# Mutations in a minibinder against a Corynebacterium Wbl-type protein

The starting design is a 63-residue minibinder modelled with its first two helices against a largely helical face of the target, a 4Fe-4S Wbl-type domain-containing protein from Corynebacterium.

Target sequence: MKANSTTPAPAHTWITDAACIEDDPRDYDVDAPFLRALSEKQLDSTYAWQRITNLKCTACPVAHLCAVDALHHKDIEVFRGGLPMFSRHSRGPSLRRIIEPLLHRVAAGESVEELQTIAFGALLRYVSK

Starting design: MTFEGAMENVAYIARNYPGEDFERMVRYFKRMIRKVGPEFLSPEEVEAILSALDRVEEEKRRQ

A model of the two together, with the target as the first chain:
């Protein structure tokens, strides 16, 4: 043990305030059932809405920091800041182009609930064309 | 979004969210239906879903 151990300011101090901190992380995956609904060009609006809104992100006090972190780390296949961050494969780049501008607005402190509503409409439009 | 799917979600909200969560989910789903619903549903379908949410809210208040 040496005195040279410097503890940088924790990059993740906001994480302990996250509404999801006690949840199973897999509850926040952009999972296969969600992706199947997209690929079949018909999201059951109930399923997709429940997937987005069952996350605790709507009321999370640090959602904006979560969004900043997600944009910085370019997360994939996980909901961050209340929005789905798709993979970089197949239709993922197109879906990310829809979501990333909205995630930037979460990062700027705009309402997660409002941006989830916008995202859901945009995803439905994308899969319905 | 289909009318049948939206009505199933109304029933789901009524059964699965107690207390303040119920009120939050109803408000949230009304917002979704008002803002997104018209792109996929007829005006009659939108109104029917919103009316169903009002009825579920009214029933909850009587309990």
């Amino acid at each position: 043990m040496k005195a040279n151990s410097t503890t940088p300011a924790p990059a993740h101090t906001w994480i302990t305030d996250a509404a999801c901190i006690e949840d199973d992380p897999r509850d926040y995956d952009v999972d296969a059932p969600f992706l199947r609904a997209l690929s079949e060009k018909q999201l059951d609006s109930t399923y997709a809405w429940q997937r987005i809104t069952n996350l605790k992100c709507t009321a999370c006090p640090v959602a904006h920091l979560c969004a900043v972190d997600a944009l910085h780390h370019k997360d994939i296949e996980v909901f961050r800041g209340g929005l789905p961050m798709f993979s970089r494969h197949s239709r993922g780049p197109s879906l990310r182009r829809i979501i990333e501008p909205l995630l930037h607005r979460v990062a700027a402190g705009e309402s997660v609930e409002e941006l989830q509503t916008i995202a859901f409409g945009a995803l439905l439009r994308y899969v319905s064309k | 979004m289909t009318f049948e799917g939206a009505m199933e979600n109304v029933a789901y909200i009524a059964r699965n969210y107690p207390g303040e969560d119920f009120e939050r989910m109803v408000r949230y789903f009304k917002r979704m239906i008002r803002k997104v619903g018209p792109e996929f549903l007829s005006p009659e379908e939108v109104e029917a879903i919103l009316s169903a949410l009002d009825r579920v809210e009214e029933e909850k208040r009587r309990q």

Binder residues Asn9, Ile13, Met25, Tyr28, Phe29 and Met32 gather around target Trp49. Binder Val36 and Phe40 lie along the target helix bearing Gly121 and Leu124, while Arg27, Arg31, Lys35 and Glu39 of the binder form salt bridges to that helix. All structures and effects described here come from computation, not experiment. Mutated positions always belong to the binder.

(1) E39W and F40Q replace a glutamate paired with target Arg125 and a phenylalanine resting against target Leu124 and Arg125. For this candidate, binding probably deteriorates sharply. No reliable binding mode emerges, plausibly because a salt bridge and a hydrophobic contact disappear together.

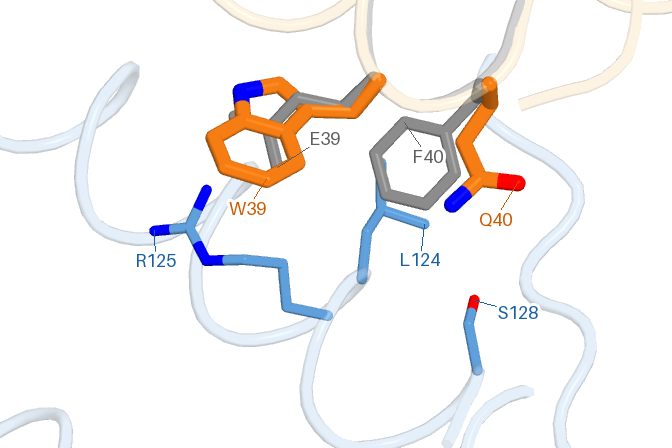
E39W and F40Q are overlaid on the earlier pose, with old side chains gray, new ones orange, and target Leu124, Arg125 and Ser128 blue. Each close-up shows one of several predicted models, with close polar atoms joined by dashes; the text goes by what most predictions agree on, which may be fewer bonds.

(2) K35A removes a lysine that pairs with target Glu114 and touches Thr117, and F40L replaces the ring beside target Leu124 and Arg125. Scoring places the candidate below the starting design. Its placement is uncertain; both new side chains are smaller and may cover the target helix less well.

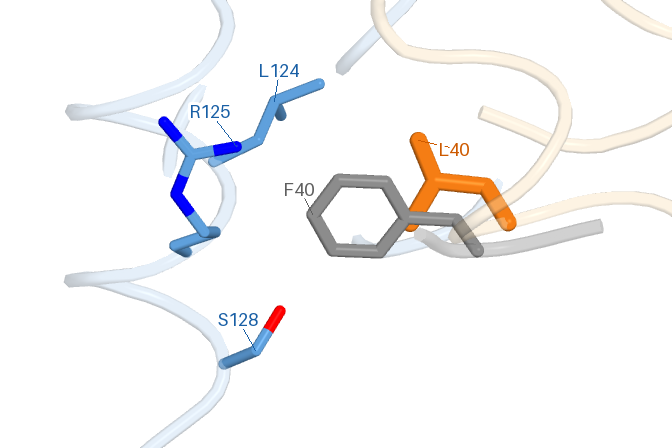
F40L is shown with target Leu124, Arg125 and Ser128.

(3) M1T and E39W alter residues that contact target Leu124 and Arg125, respectively. Taken together, they appear to disfavor binding strongly. The model finds no dependable arrangement. Both candidates containing Trp39 give up a salt bridge, but neither isolates that loss.

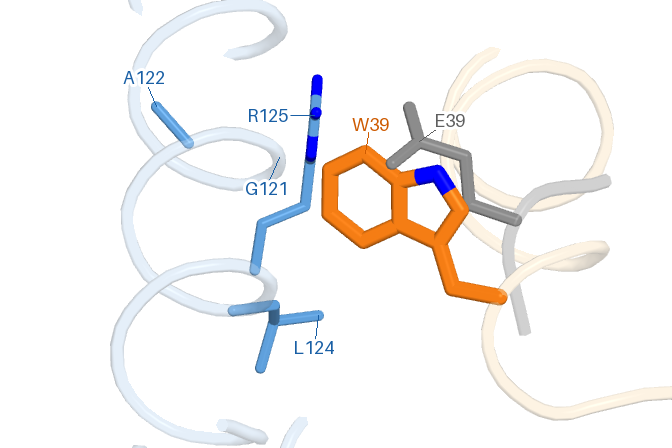
E39W is shown with target Gly121, Leu124 and Arg125.

(4) R31E reverses a charge paired with target Glu113, and F40P puts proline where the ring meets target Leu124 and Arg125. The changes greatly decrease predicted affinity. The new contacts are unresolved, though charge repulsion and helix distortion are both reasonable explanations.

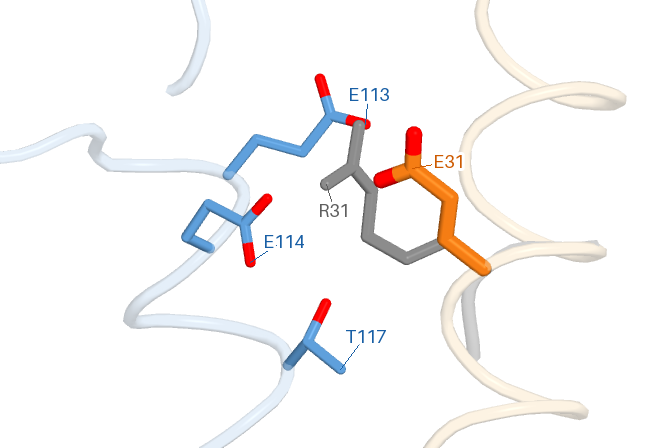
R31E is overlaid on the earlier pose beside target Glu113, Glu114 and Thr117.

(5) N9Y enlarges a first-helix residue that touches target Trp49. For this variant, binding probably improves, and it becomes the best design so far. Tyr9 lies against target Thr46 and Trp49 and hydrogen-bonds to Thr53, while the binder's first two residues gain contacts. The ring likely fills space that asparagine leaves open.

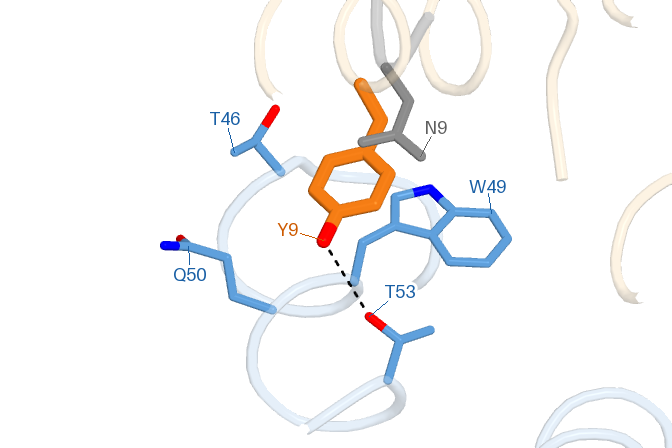
N9Y is shown with target Thr46, Trp49, Gln50 and Thr53.

(6) Y28K and M32F change the second helix, where Tyr28 contacts target Thr53, Glu113 and Gln116, and Met32 contacts target Trp49, Thr117 and Phe120. Scoring places the pair below the best design so far. Lys28 reaches the backbone of target Thr53 and touches Glu113, and Phe32 keeps both aromatic neighbors. Their lost contacts with target Gln116 and Thr117, along with losses at the binder's N-terminus, may explain the decline.

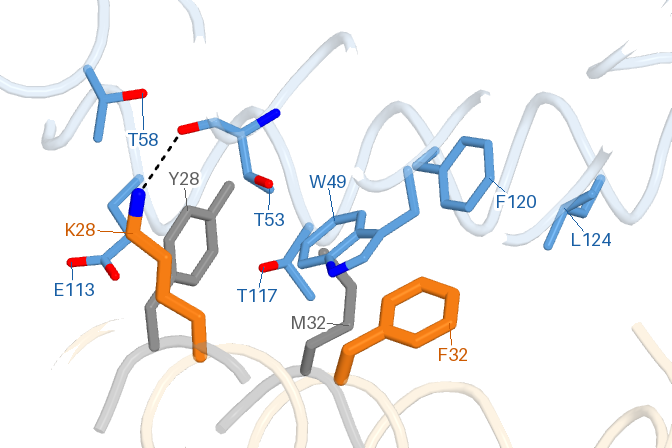
Y28K and M32F are shown with target Trp49, Thr53, Glu113, Thr117 and Phe120.

(7) E8A shortens a residue that grazes target Thr46, and R24P replaces an arginine hydrogen-bonded to target Thr58 and the Leu55 backbone. Together they appear to disfavor binding. No clear docking results; proline cannot supply those bonds and may also disturb the second helix.

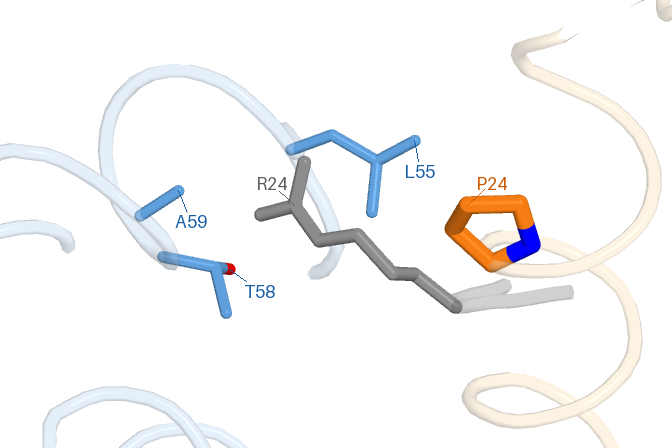
R24P is shown with target Leu55, Thr58 and Ala59.

(8) M32G removes the side chain lying among target Trp49, Thr117 and Phe120. This change greatly decreases predicted affinity and leaves the binder without a settled position. Glycine probably opens a cavity in the hydrophobic center of the interface and makes the helix more flexible.

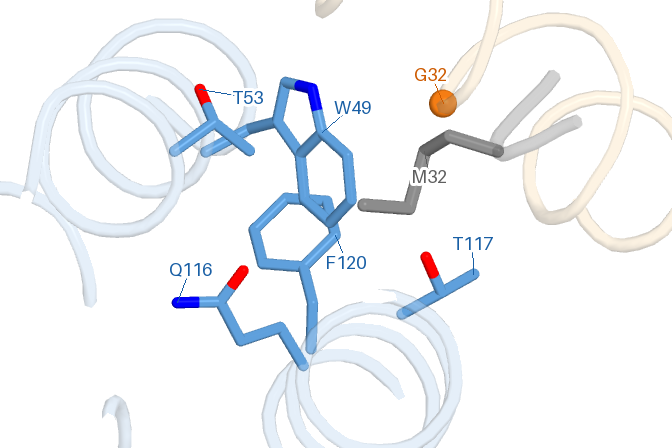
M32G is shown with target Trp49, Thr117 and Phe120.

(9) E8D trims the glutamate near target Thr46, and R24F replaces the hydrogen-bond donor to target Leu55 and Thr58. For this candidate, binding probably deteriorates severely. The complex is poorly defined. Lost hydrogen bonds could contribute, as could aspartate's low helix propensity.

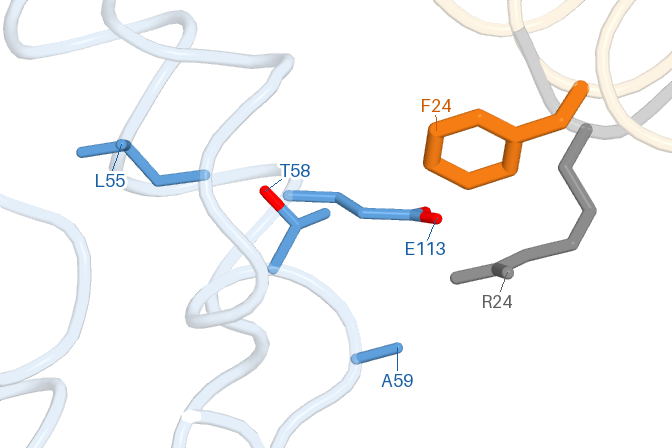
R24F is shown with target Leu55, Thr58, Ala59 and Glu113.

(10) Y9L replaces the tyrosine contacting target Thr46, Trp49 and Thr53, and V36Y enlarges the valine facing target Gly121. Scoring places the candidate far below the best design so far. With no trustworthy geometry, reduced packing at position 9 cannot be separated from crowding at position 36.

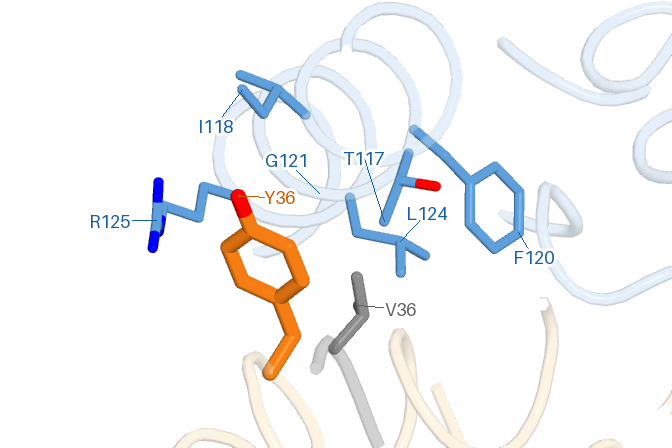
V36Y is shown with target Thr117, Gly121 and Leu124.

(11) V36F exchanges the valine over target Gly121 for an aromatic residue. Taken on its own, it appears to disfavor binding strongly. No convincing complex forms in the model. The target's glycine likely lets the helices approach closely, leaving room for valine but not for a ring.

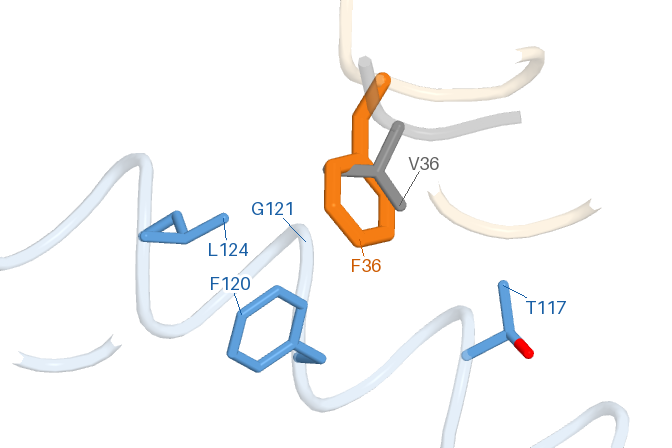
V36F is shown with target Thr117, Phe120, Gly121 and Leu124.

(12) Y12L removes a tyrosine that touches target Thr46 and hydrogen-bonds to Gln50, while V36Y again changes the contact with target Gly121. The changes sharply decrease expected affinity. The binding mode is unresolved; crowding at position 36 could suffice, so the effect of Leu12 is unknown.

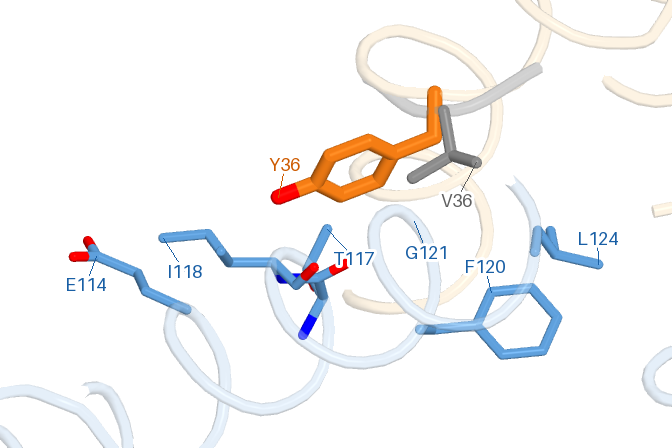
V36Y is overlaid on the earlier pose beside target Thr117, Gly121 and Leu124.

(13) Y28F removes the hydroxyl from a tyrosine hydrogen-bonded to target Gln116, and F40D replaces the ring against target Leu124 and Arg125. For this variant, binding probably deteriorates greatly. Contacts cannot be assigned, but a short, charged side chain seems ill suited to covering a leucine.

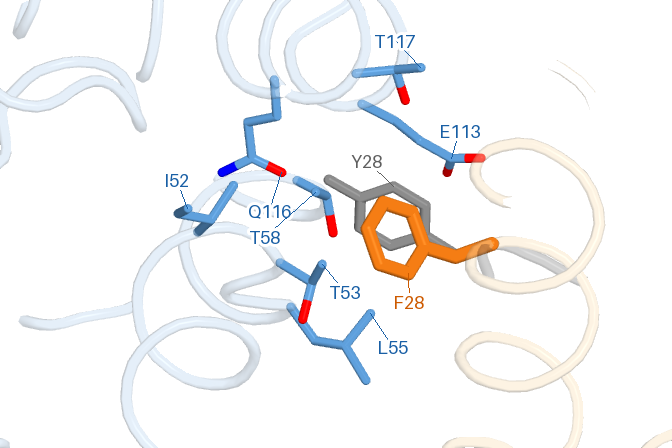
Y28F is overlaid on the earlier pose beside target Thr53, Glu113 and Gln116.

(14) M1L and M25Q replace two methionines, the first touching target Trp49, Phe120 and Leu124, the second target Thr53 and Leu55. Scoring places the pair far above the best design so far, and both are kept. The Leu1 backbone hydrogen-bonds to target Ser45, and Gln25 to the side chain and backbone of target Thr53. Binder Tyr17 gains a bond to target Asn54, while binder Tyr9 trades its bond to target Thr53 for contact with Gln50. The new polar network may explain the gain, although neither mutation is tested alone.

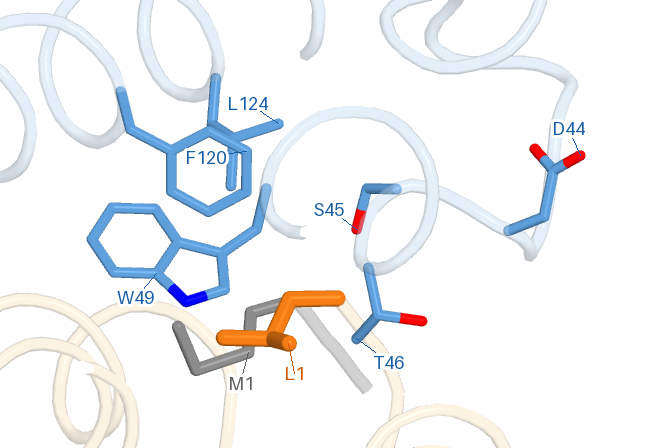
M1L is shown with target Ser45, Trp49, Phe120 and Leu124.

(15) Y9S and F29I remove two rings that both rest against target Thr46 and Trp49. Together they appear to disfavor binding strongly. The binder has no well-defined placement, perhaps because the smaller side chains leave the target's tryptophan poorly enclosed.

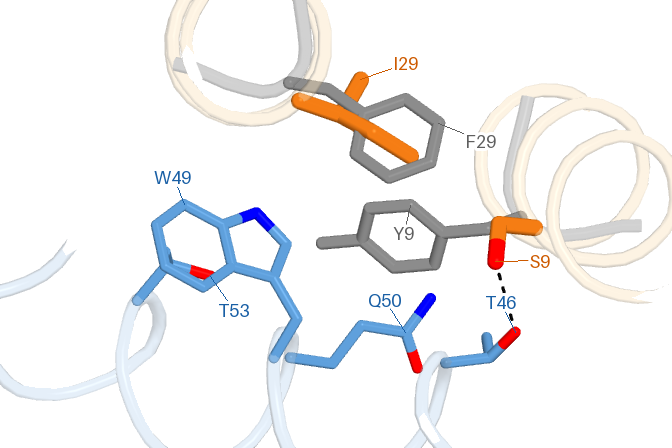
Y9S and F29I are shown with target Thr46, Trp49, Gln50 and Thr53.

(16) Y17T shortens the loop residue hydrogen-bonded to target Asn54, and V36Q lengthens the one facing target Gly121. These changes greatly decrease predicted affinity. No reliable structure results. Threonine may fall short of its partner, and glutamine may be too long and polar for the close helix contact.

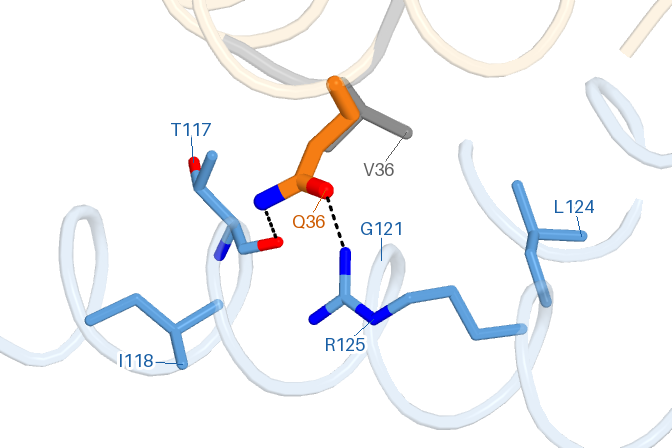
V36Q is shown with target Thr117, Gly121 and Leu124.

(17) Y28V replaces the ring now touching target Thr53, Thr58 and Glu113, and K35L replaces a lysine lying against target Thr117. For this candidate, binding probably improves, and both mutations are carried forward. Val28 contacts target Trp49 and Glu113, Leu35 only brushes target Thr117, and binder Arg24 gains a hydrogen bond to the target Thr53 backbone. The compact valine may permit a closer fit, but its contribution is not isolated.

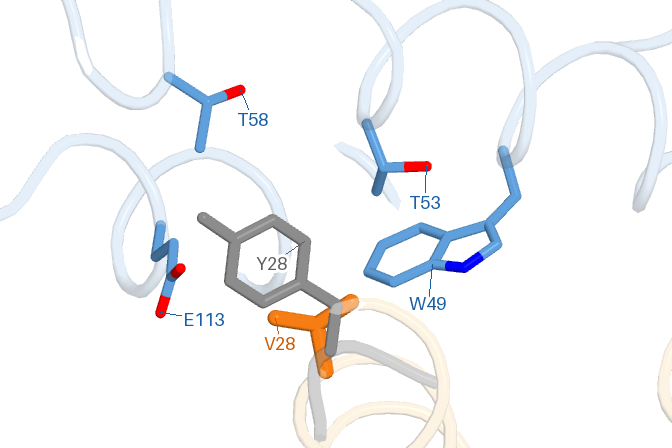
Y28V is shown with target Trp49, Thr53, Thr58 and Glu113.

(18) G5T adds a side chain where the first helix skims target Asp44 and Thr46. Scoring places it far below the best design so far. Thr5 meets target Gln42 and Leu43, but the binder's first two residues lose hydrogen bonds to target Glu40 and Asp44, and binder Phe29 leaves target Thr46. The added bulk probably displaces this end of the binder.

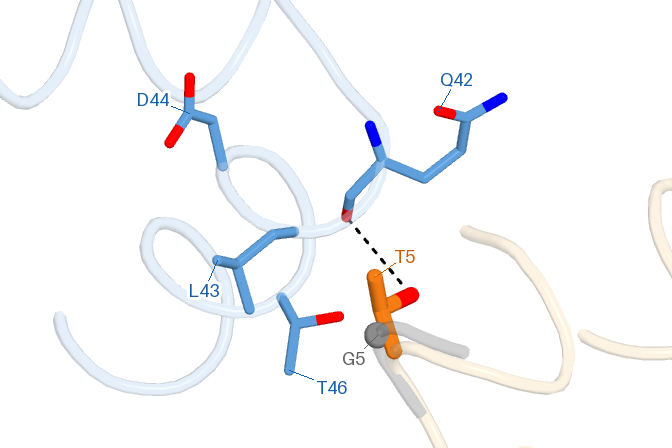
G5T is shown with target Gln42, Leu43, Asp44 and Thr46.

(19) G5Y replaces the same glycine, near target Asp44 and Thr46, with tyrosine. Taken on its own, it appears to disfavor binding. Tyr5 touches target Leu43 and Asp44, and the same neighboring contacts are lost, again suggesting limited room. The contacts do not explain why tyrosine costs less than threonine.

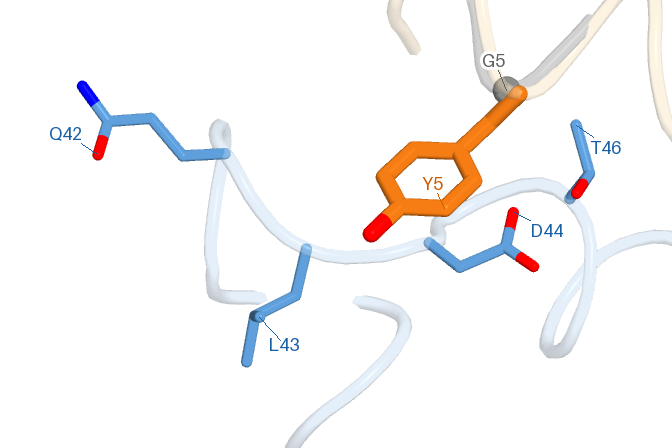
G5Y is shown with target Gln42, Leu43, Asp44 and Thr46.

The best design overall is candidate 17, which carries M1L, N9Y, M25Q, Y28V and K35L. Its interface is confidently modelled, and it is predicted to bind far better than the starting design.

Final design: LTFEGAMEYVAYIARNYPGEDFERQVRVFKRMIRLVGPEFLSPEEVEAILSALDRVEEEKRRQ

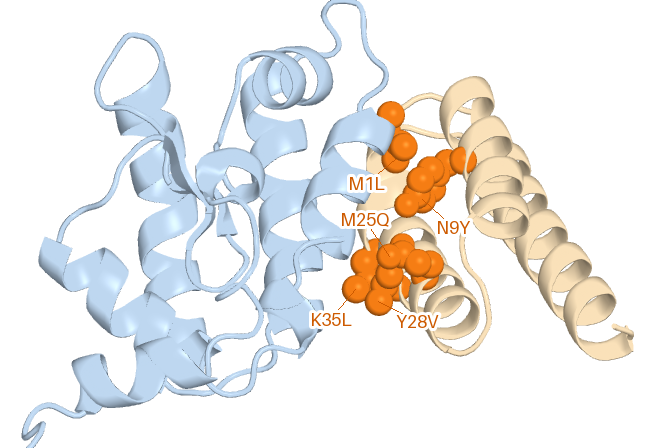
The final complex shows the target in pale blue and the binder in pale orange, with mutated side chains as orange spheres.

The predictions favor a binder that surrounds target Trp49 with aromatic and hydrophobic side chains, here Tyr9, Val28, Phe29 and Met32; single mutations support Tyr9 and Met32 directly. Beside this core, binder Tyr12, Tyr17, Arg24 and Gln25 supply hydrogen bonds to target Gln50, Thr53 and Asn54. Along the other target helix, the favored design keeps a compact Val36 over target Gly121, an aromatic Phe40 on target Leu124, Arg27 and Arg31 opposite target Glu113, and Glu39 opposite target Arg125.

The predictions disfavor added bulk at binder Gly5, a ring at position 36 and removal of the side chain at position 32. Less directly, since the evidence comes from paired mutations, they also disfavor replacing binder Phe40, placing proline in the second helix, and breaking the salt bridges to target Glu113 and Arg125.